Nanobody variants against an AtuA-like ferredoxin-fold domain-containing protein

Target sequence: MRVMLHEVAHCRAGDKGDTSILSLFPFDDRHFADLEREVTTERVREHLAGQVRGEVVRYVLPKLCALQFRCRQALDGGVTTSLALDTHGKGMSSRLLAMEIELSG

Starting nanobody, numbered sequentially along the chain: EVQVVESGGGLVQPGGSLRLSCAASGFTGTFSDSIIGWYRQAPGNQHERVAIIVSDGSTFYPDSVKGRFTISRDNAKNTGYLQMNSLKSEDTAVYYCATVDFIDEEYYEEYWGQGTQVTVSS

Folding the sequences together gives this model.
């Protein structure tokens, strides 16, 4: 079953220097395995390509039932967020949550 | 060695309140950079995450506890808290605290404590 990530997960974006920190949590812990399989560093980098120029590192946190991404050399607001957003990080989380993923069940 | 110790559980009547504590020690990294999560497990059920707090103080809750449970943290004491109000019999479970020590860019380690029992019964 295909869903948008915002249908099954929360995401919060923060910053530490030029690094954006994205924390991703399923609404239902049963979907954590789907998130781990589907939301890879490669897909995150592709999906955020206009906003992230550097390395994307993924932390898999099964005890916390969460994924965290650290995205280096993130552009302030990205290519489109200055027109649509008023603060840092808000565009990154919203953009990530627009990713389509496959739920296995 | 990192230790995570939950405390504050007990027997309480429906509608009552409890405050759980999650004391962490021995981190190599910085506790304030960590994520703290509370989970529960009742007999015969899978683990359920009931609260999470990230480093900037943002919190997330499932609908089953939203409005009743509040997670917070005191970074000076390396401690997380779960305030549980309006408790129901279905909240009866062992509650576990989980956290992560971000040691450096390449190494990190998650920890759970031994759990604390919460029983809601009239």
């Amino acid at each position: 079953m295909r869903v948008m990530l915002h249908e099954v997960a929360h995401c919060r974006a923060g910053d530490k220097g030029d690094t954006s920190i994205l924390s991703l949590f399923p609404f239902d812990d049963r979907h954590f395995a789907d998130l781990e399989r589907e939301v890879t560093t490669e897909r995150v980098r592709e999906h955020l390509a206009g906003q992230v120029r550097g390395e994307v590192v993924r932390y898999v946190l099964p005890k916390l039932c969460a994924l965290q991404f650290r995205c280096r050399q993130a552009l302030d607001g990205g290519v489109t967020t200055s027109l649509a957003l008023d603060t840092h990080g808000k565009g990154m989380s919203s953009r990530l949550l627009a990713m389509e993923i496959e739920l296995s069940g | 060695e990192v230790q995570v110790v939950e405390s504050g559980g007990g027997l309480v009547q429906p509608g009552g309140s409890l405050r759980l504590s999650c004391a962490a020690s021995g981190f190599t990294g910085t506790f304030s950079d960590s994520i703290i999560g509370w989970y529960r497990q009742a007999p015969g059920n899978q683990h359920e995450r009931v609260a999470i707090i990230v480093s900037d103080g943002s919190t997330f809750y499932p609908d089953s506890v939203k409005g009743r449970f509040t997670i917070s943290r005191d970074n000076a004491k390396n401690t997380g808290y779960l305030q549980m109000n309006s408790l129901k019999s279905e909240d009866t479970a062992v509650y576990y605290c989980a956290t992560v020590d971000f040691i450096d860019e390449e190494y990190y380690e998650e920890y759970w404590g031994q759990g604390t029992q919460v029983t809601v019964s009239s």

All structures and effects described here come from comparing computed predictions, and none has been measured.

1. Could Y108W give the binder a tighter hold on the target? Prediction: No, the modelled hold stays similar. In CDR3, Y108 lies against target Y59, V60 and L61 and hydrogen-bonds to the V60 backbone. Tryptophan keeps only the Y59 contact, while binder R49 gains a hydrogen bond to the backbone of target L64. The tyrosine's extra contacts seem either dispensable or offset by that gain. The starting design remains the incumbent, the best so far.

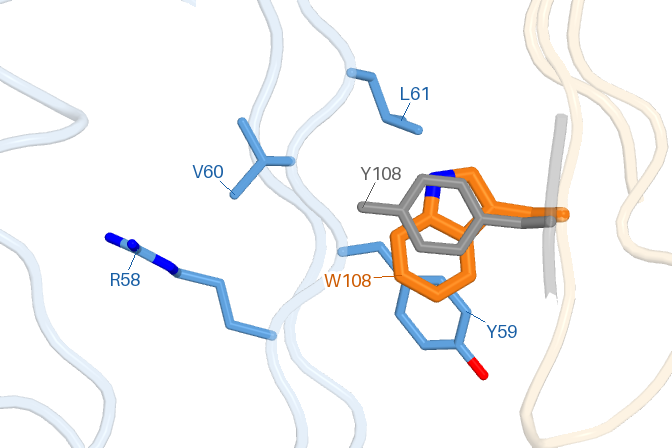
Y108W is shown with the old side chain in gray, the new one in orange, and target R58, Y59, V60 and L61 in blue. Only one of the repeated predictions is pictured each time, with dashes for its possible hydrogen bonds; some don't hold up in repeat predictions, and the text doesn't count them.

2. Does V54T leave binding unchanged? Prediction: Yes, computed binding is essentially unchanged. Valine and threonine have nearly the same branched shape, and at this CDR2 position both rest against target F25. The site appears to tolerate a hydroxyl group when the size is preserved, but the replacement brings no advantage and is not kept.

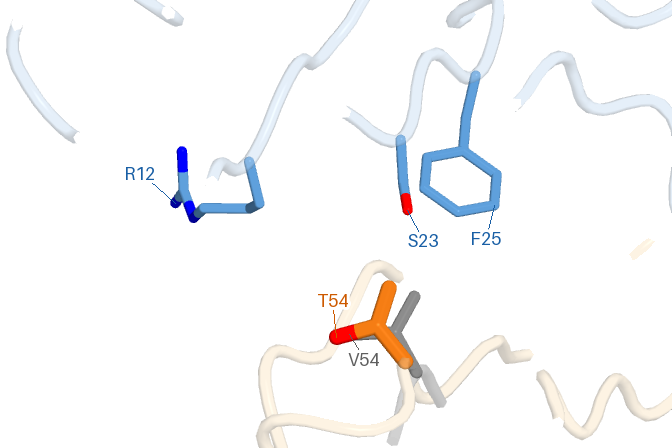
V54T is shown beside target R12, S23 and F25.

3. Does A98W leave the nanobody binding better or worse than the incumbent? Prediction: Far worse binding is expected. A98, at the base of CDR3, sets its methyl group against target L64. With tryptophan there, the binder cannot be placed reliably on the target, so its new contacts are unknown. There is probably no room for a double ring so close to that leucine, and alanine stays.

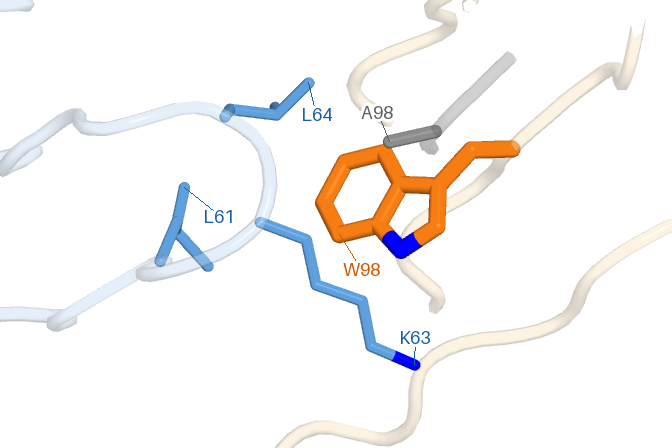
A98W is shown with target L61, K63 and L64.

4. After E105V, does the binder attach to the target better than before? Prediction: No, it is expected to attach about as before. E105 in CDR3 forms a salt bridge with target R72 and uses its backbone to hydrogen-bond with target Y59. Valine loses the bridge but keeps the backbone bond. Binder Y39 and V100 also lose touch with target L64, while binder I35 reaches target Q68 and binder R49 bonds to the L64 backbone. The salt bridge looks nonessential, and the incumbent stands.

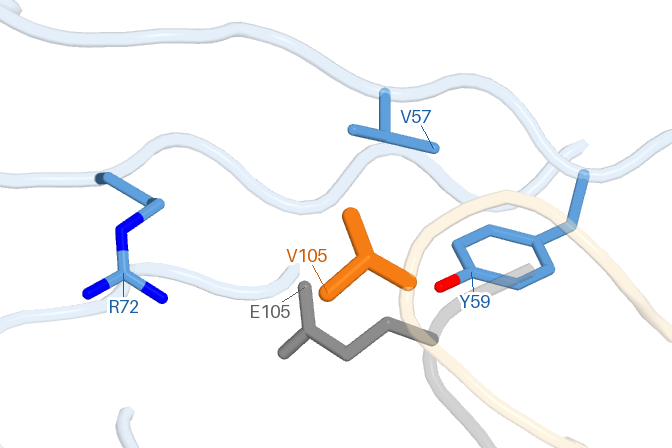
E105V appears alongside target V57, Y59 and R72.

5. Could F60I tighten the binder's hold on the target? Prediction: Yes, the modelled hold is tighter. In CDR2, isoleucine touches the same target residues as phenylalanine: H10, R12 and F25. Elsewhere, binder R49 adds a hydrogen bond to the backbone of target L64, but that bond also appears in mutants 1 and 4 without benefit. The contacts thus leave the gain unexplained, though a smaller, branched hydrophobic group may fit more comfortably. This mutant becomes the incumbent.

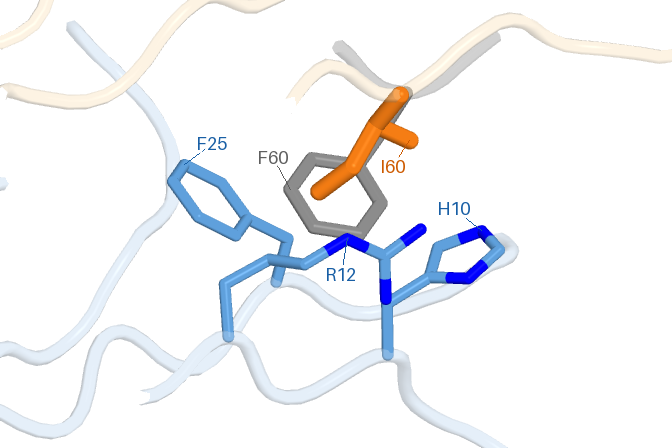
F60I is shown with target H10, R12 and F25.

6. Does I35W leave binding as it is? Prediction: No, computed binding falls sharply. In the incumbent, I35 of CDR1 touches target F25. Tryptophan reaches target L61, L64 and A66 as well, while binder E110 loses contact with target P62. Touching more residues need not mean fitting better, and the large ring may crowd this hydrophobic patch. Isoleucine is retained.

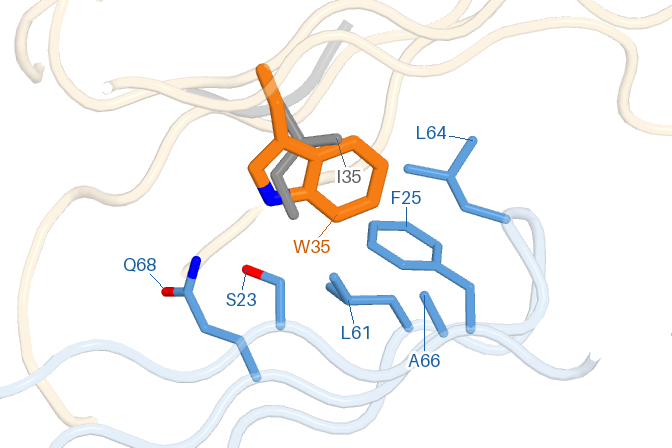
I35W is shown among target S23, F25, L61, L64, A66 and Q68.

7. Is binding better or worse with V54F than with the incumbent? Prediction: Much worse binding is expected. Phenylalanine extends this CDR2 position's reach from target F25 to R12 and S23 too. However, binder I35 comes away from F25, and binder F102 from target Q68. Since the similarly sized threonine is tolerated in place of valine, bulk is the likely problem, with the ring disturbing how other residues sit. Valine stays.

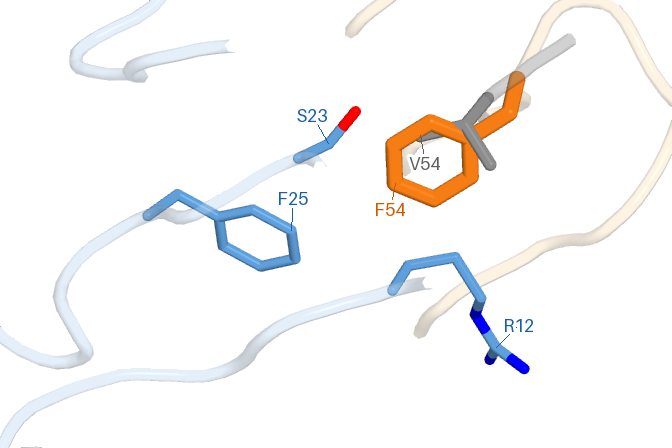
V54F appears with target R12, S23 and F25.

8. Could you say whether the binder attaches better after F102W? Prediction: Yes, it is predicted to attach better. F102 in CDR3 lies against target Y59, Q68 and R70. Tryptophan keeps all three and adds target L61. This stretch of strands seems to have room for a broader aromatic face, which would bury more surface. The new incumbent carries F60I and F102W.

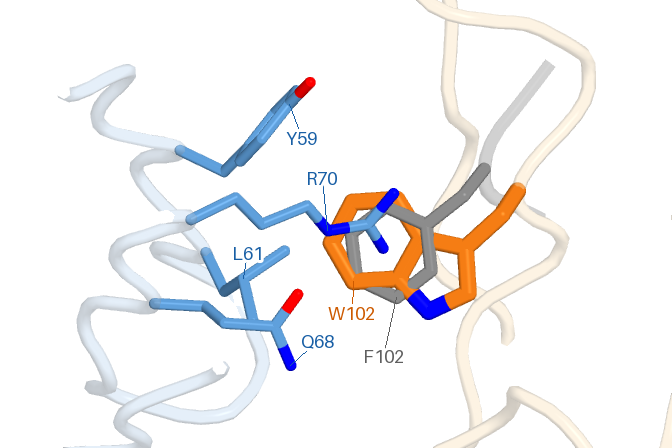
F102W is shown beside target Y59, L61, Q68 and R70.

9. Could E110A give the binder a firmer grip? Prediction: No, the modelled grip is far looser. E110 in CDR3 runs along target L61, P62, K63 and L64, hydrogen-bonding to the backbone of the last two. Alanine only grazes L61. The binder shifts, its I35 and Y39 leaving target L64, while its Y39 and H47 find new contacts around target P62 and K63. The carboxylate probably anchors this loop in a way a methyl group cannot, and glutamate is kept.

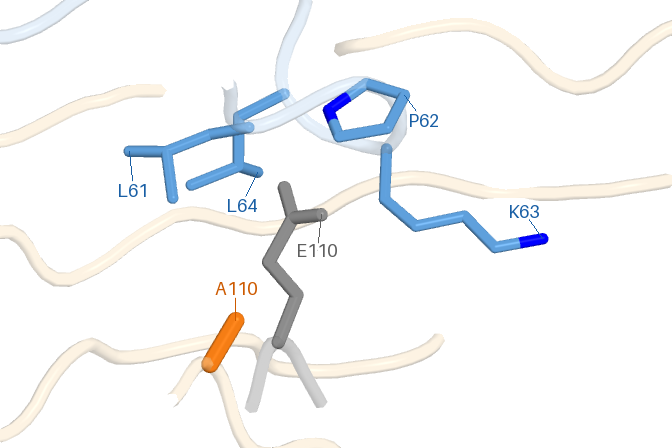
E110A is shown with target L61, P62, K63 and L64.

10. Is binding unaffected by W102G? Prediction: No, computed binding drops steeply. Without a side chain, this CDR3 position gives up target Y59, L61, Q68 and R70 and makes no lasting contact. Binder Y39 and V100 also lose target L64, although Y39 and binder R49 pick up other contacts. Losing the aromatic surface is the likely cause, perhaps compounded by glycine's flexibility. The incumbent is unchanged.

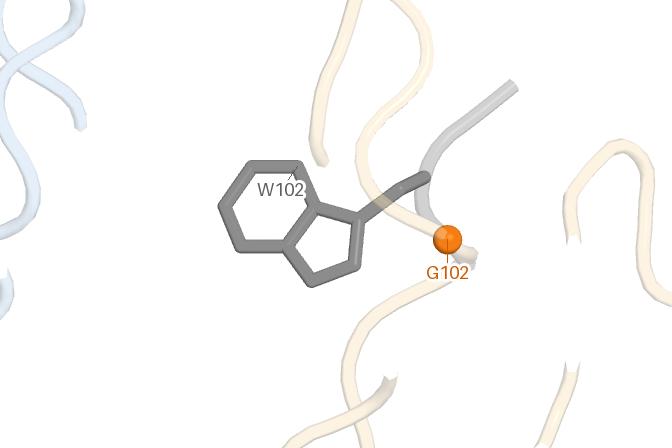
W102G is shown with the old binder laid onto the new pose.

11. Does W102R make for better or worse binding than the incumbent's? Prediction: Far worse binding is expected. Arginine still leans on target Y59 and forms a hydrogen bond with target Q68, but lacks the tryptophan's contacts with target L61 and R70. Binder I35 and V54 also lose target L64 and F25, respectively. A flexible, charged chain seems a poor substitute for a broad ring, and R70 may repel it. Tryptophan stays.

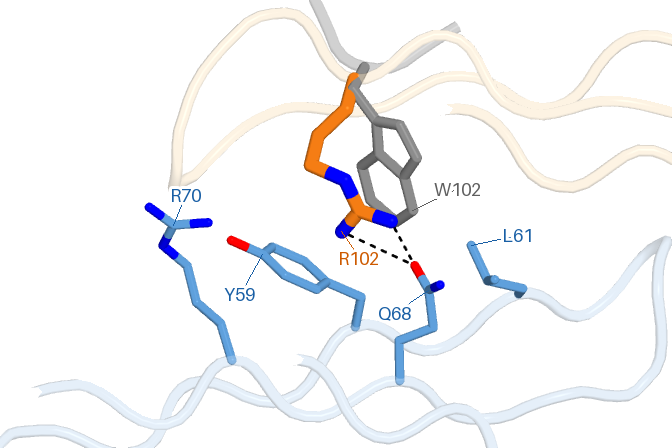
W102R appears beside target Y59, L61, Q68 and R70.

12. With T59D, does the binder attach better than before? Prediction: No, it is predicted to attach less well. This CDR2 residue hydrogen-bonds to target R12 through its own backbone, and aspartate does the same. Farther away, binder V100 loses target L61, and binder E110 gives up packing against target L64 while gaining a backbone bond to target K63. The local contacts do not explain the decline, though threonine's preference for strands may help hold the binder's shape. The replacement is dropped.

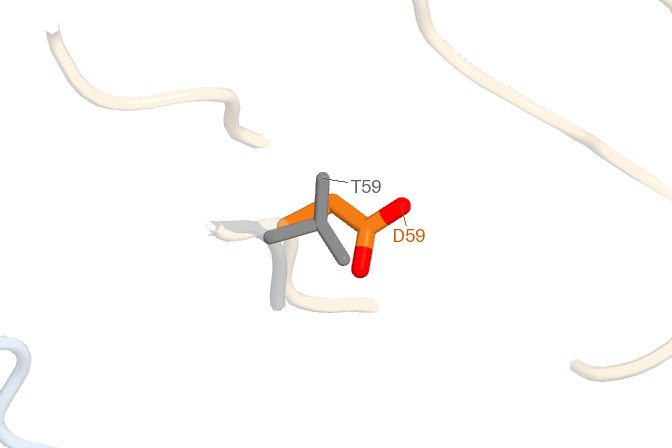
T59D is shown in close-up on the binder.

13. Could I35H strengthen the binder's hold? Prediction: No, the modelled hold is looser. I35 of CDR1 now touches both F25 and L64 on the target. Histidine keeps F25 and hydrogen-bonds to target S23, but lets go of L64. The binder moves, with its Y39 also leaving L64 and its R49 leaving F25. One new polar bond apparently cannot repay the lost hydrophobic fit, and isoleucine remains.

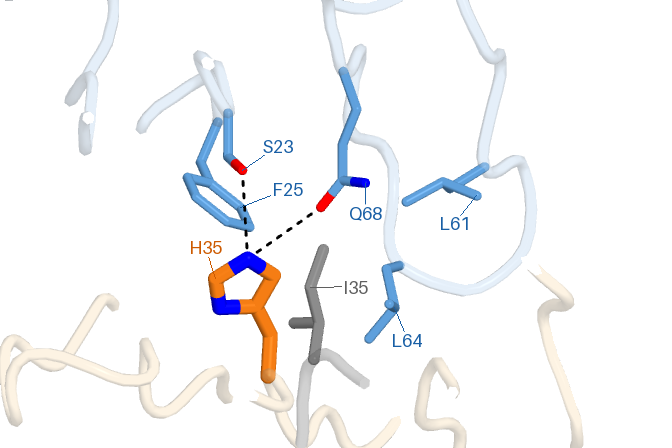
I35H is shown among target S23, F25, L61, L64 and Q68.

14. Does D56S leave binding unchanged? Prediction: No, computed binding goes up. D56 in CDR2 rests against target G14, whereas serine makes a hydrogen bond to the backbone of target A13. A small, neutral hydroxyl plausibly suits this stretch of main chain better than a carboxylate, which is costly to shield from water without a partner. D56S joins F60I and F102W in the incumbent.

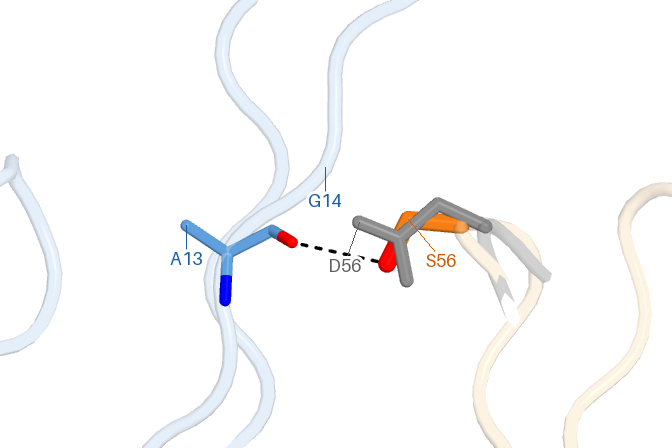
D56S is shown next to target A13 and G14.

15. Does W102L leave the nanobody binding better or worse than the incumbent? Prediction: Worse binding is expected. Leucine keeps this CDR3 position against target Y59 but misses target L61, Q68 and R70. Nearby, the backbone hydrogen bond to Y59 passes from binder E105 to D104. Taken with the phenylalanine, glycine and arginine results, this suggests that the site rewards a wide, flat surface as well as hydrophobicity. Tryptophan is retained.

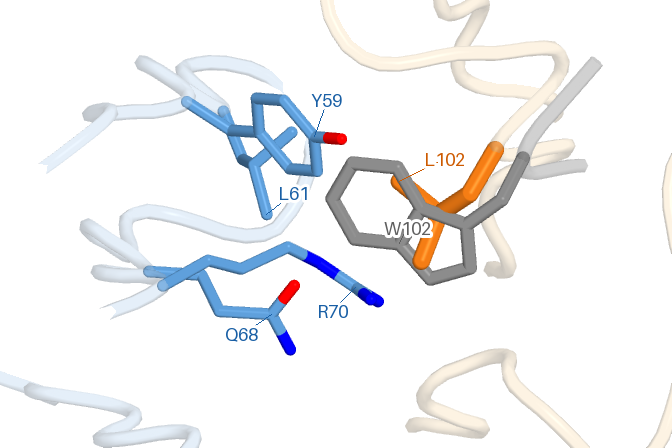
W102L appears with target Y59, L61, Q68 and R70.

16. Could you say whether I35R helps the binder attach? Prediction: No, it is predicted to attach far less well. Isoleucine at this CDR1 position sits against target F25 and L64, while the arginine mutant yields no trustworthy arrangement from which to read contacts. A long, charged side chain is probably hard to accommodate beside these nonpolar residues, in keeping with the poor results for tryptophan and histidine. The incumbent stands.

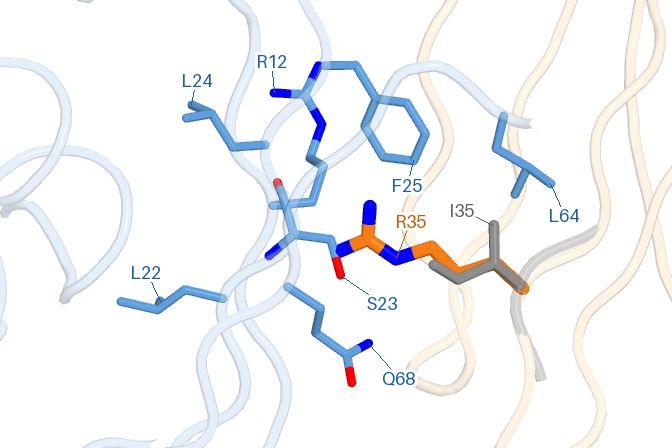
The I35R mutant is laid onto the earlier design's pose, with target R12, L22, S23, L24, F25, L64 and Q68 drawn.

17. Could V100I give the binder a tighter hold on the target? Prediction: No, the modelled hold stays similar. Both side chains at this CDR3 position nestle against target L61 and L64. The extra carbon reaches no new residue, and binder W102 loses its contact with L61, so the two binder residues may be competing for the same surface. Valine is kept.

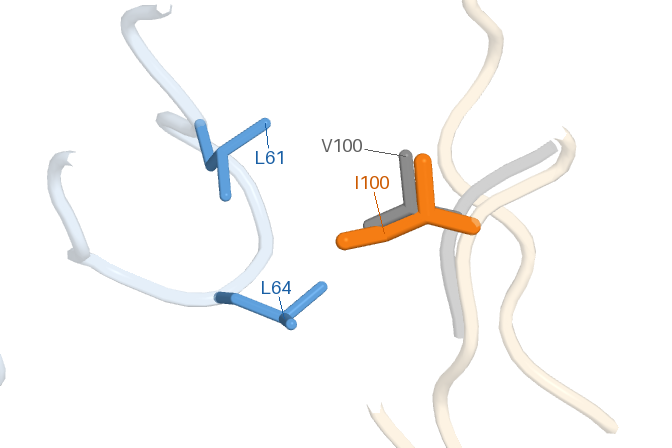
V100I is shown beside target L61 and L64.

The best design overall is mutant 14, which carries D56S, F60I and F102W. It is predicted to bind far better than the starting nanobody, and its interface is modelled with confidence.

Final sequence: EVQVVESGGGLVQPGGSLRLSCAASGFTGTFSDSIIGWYRQAPGNQHERVAIIVSSGSTIYPDSVKGRFTISRDNAKNTGYLQMNSLKSEDTAVYYCATVDWIDEEYYEEYWGQGTQVTVSS

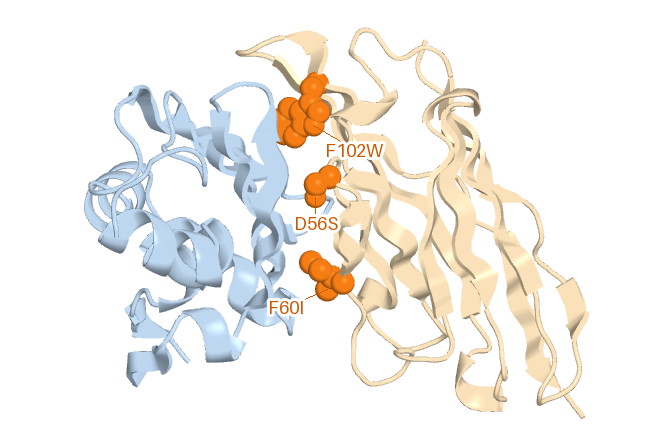
The whole final complex is shown with the target in pale blue, the binder in pale orange, and the side chains changed by D56S, F60I and F102W as orange spheres.

What does this target want from a binder? The predictions favor a close fit around the target's L61 to L64 segment. Binder E110 supplies a carboxylate that bonds to the loop's backbone, A98 stays small beside target L64, and position 100 takes valine or isoleucine. Next to these, tryptophan is the best residue tried at binder position 102, covering target Y59, L61, Q68 and R70. The binder's framework residues Y39, R49 and W112 also meet the loop, and its D33 and R49 form salt bridges with target K16 and D29, though no replacement tests their importance.

Around target F25 and R12, the predictions favor compact, branched side chains on the binder: isoleucine at 35 and 60, and valine or threonine at 54. They also prefer serine at 56 and threonine at 59 to aspartate at either. Binder positions 105 and 108 look more forgiving, each accepting the one replacement tried.

The changes to avoid, as modelled, are large rings at binder positions 35, 54 and 98, histidine or arginine at 35, and loss of either the broad ring at 102 or the glutamate at 110. Of the sites tried, only 102 is predicted to reward added bulk.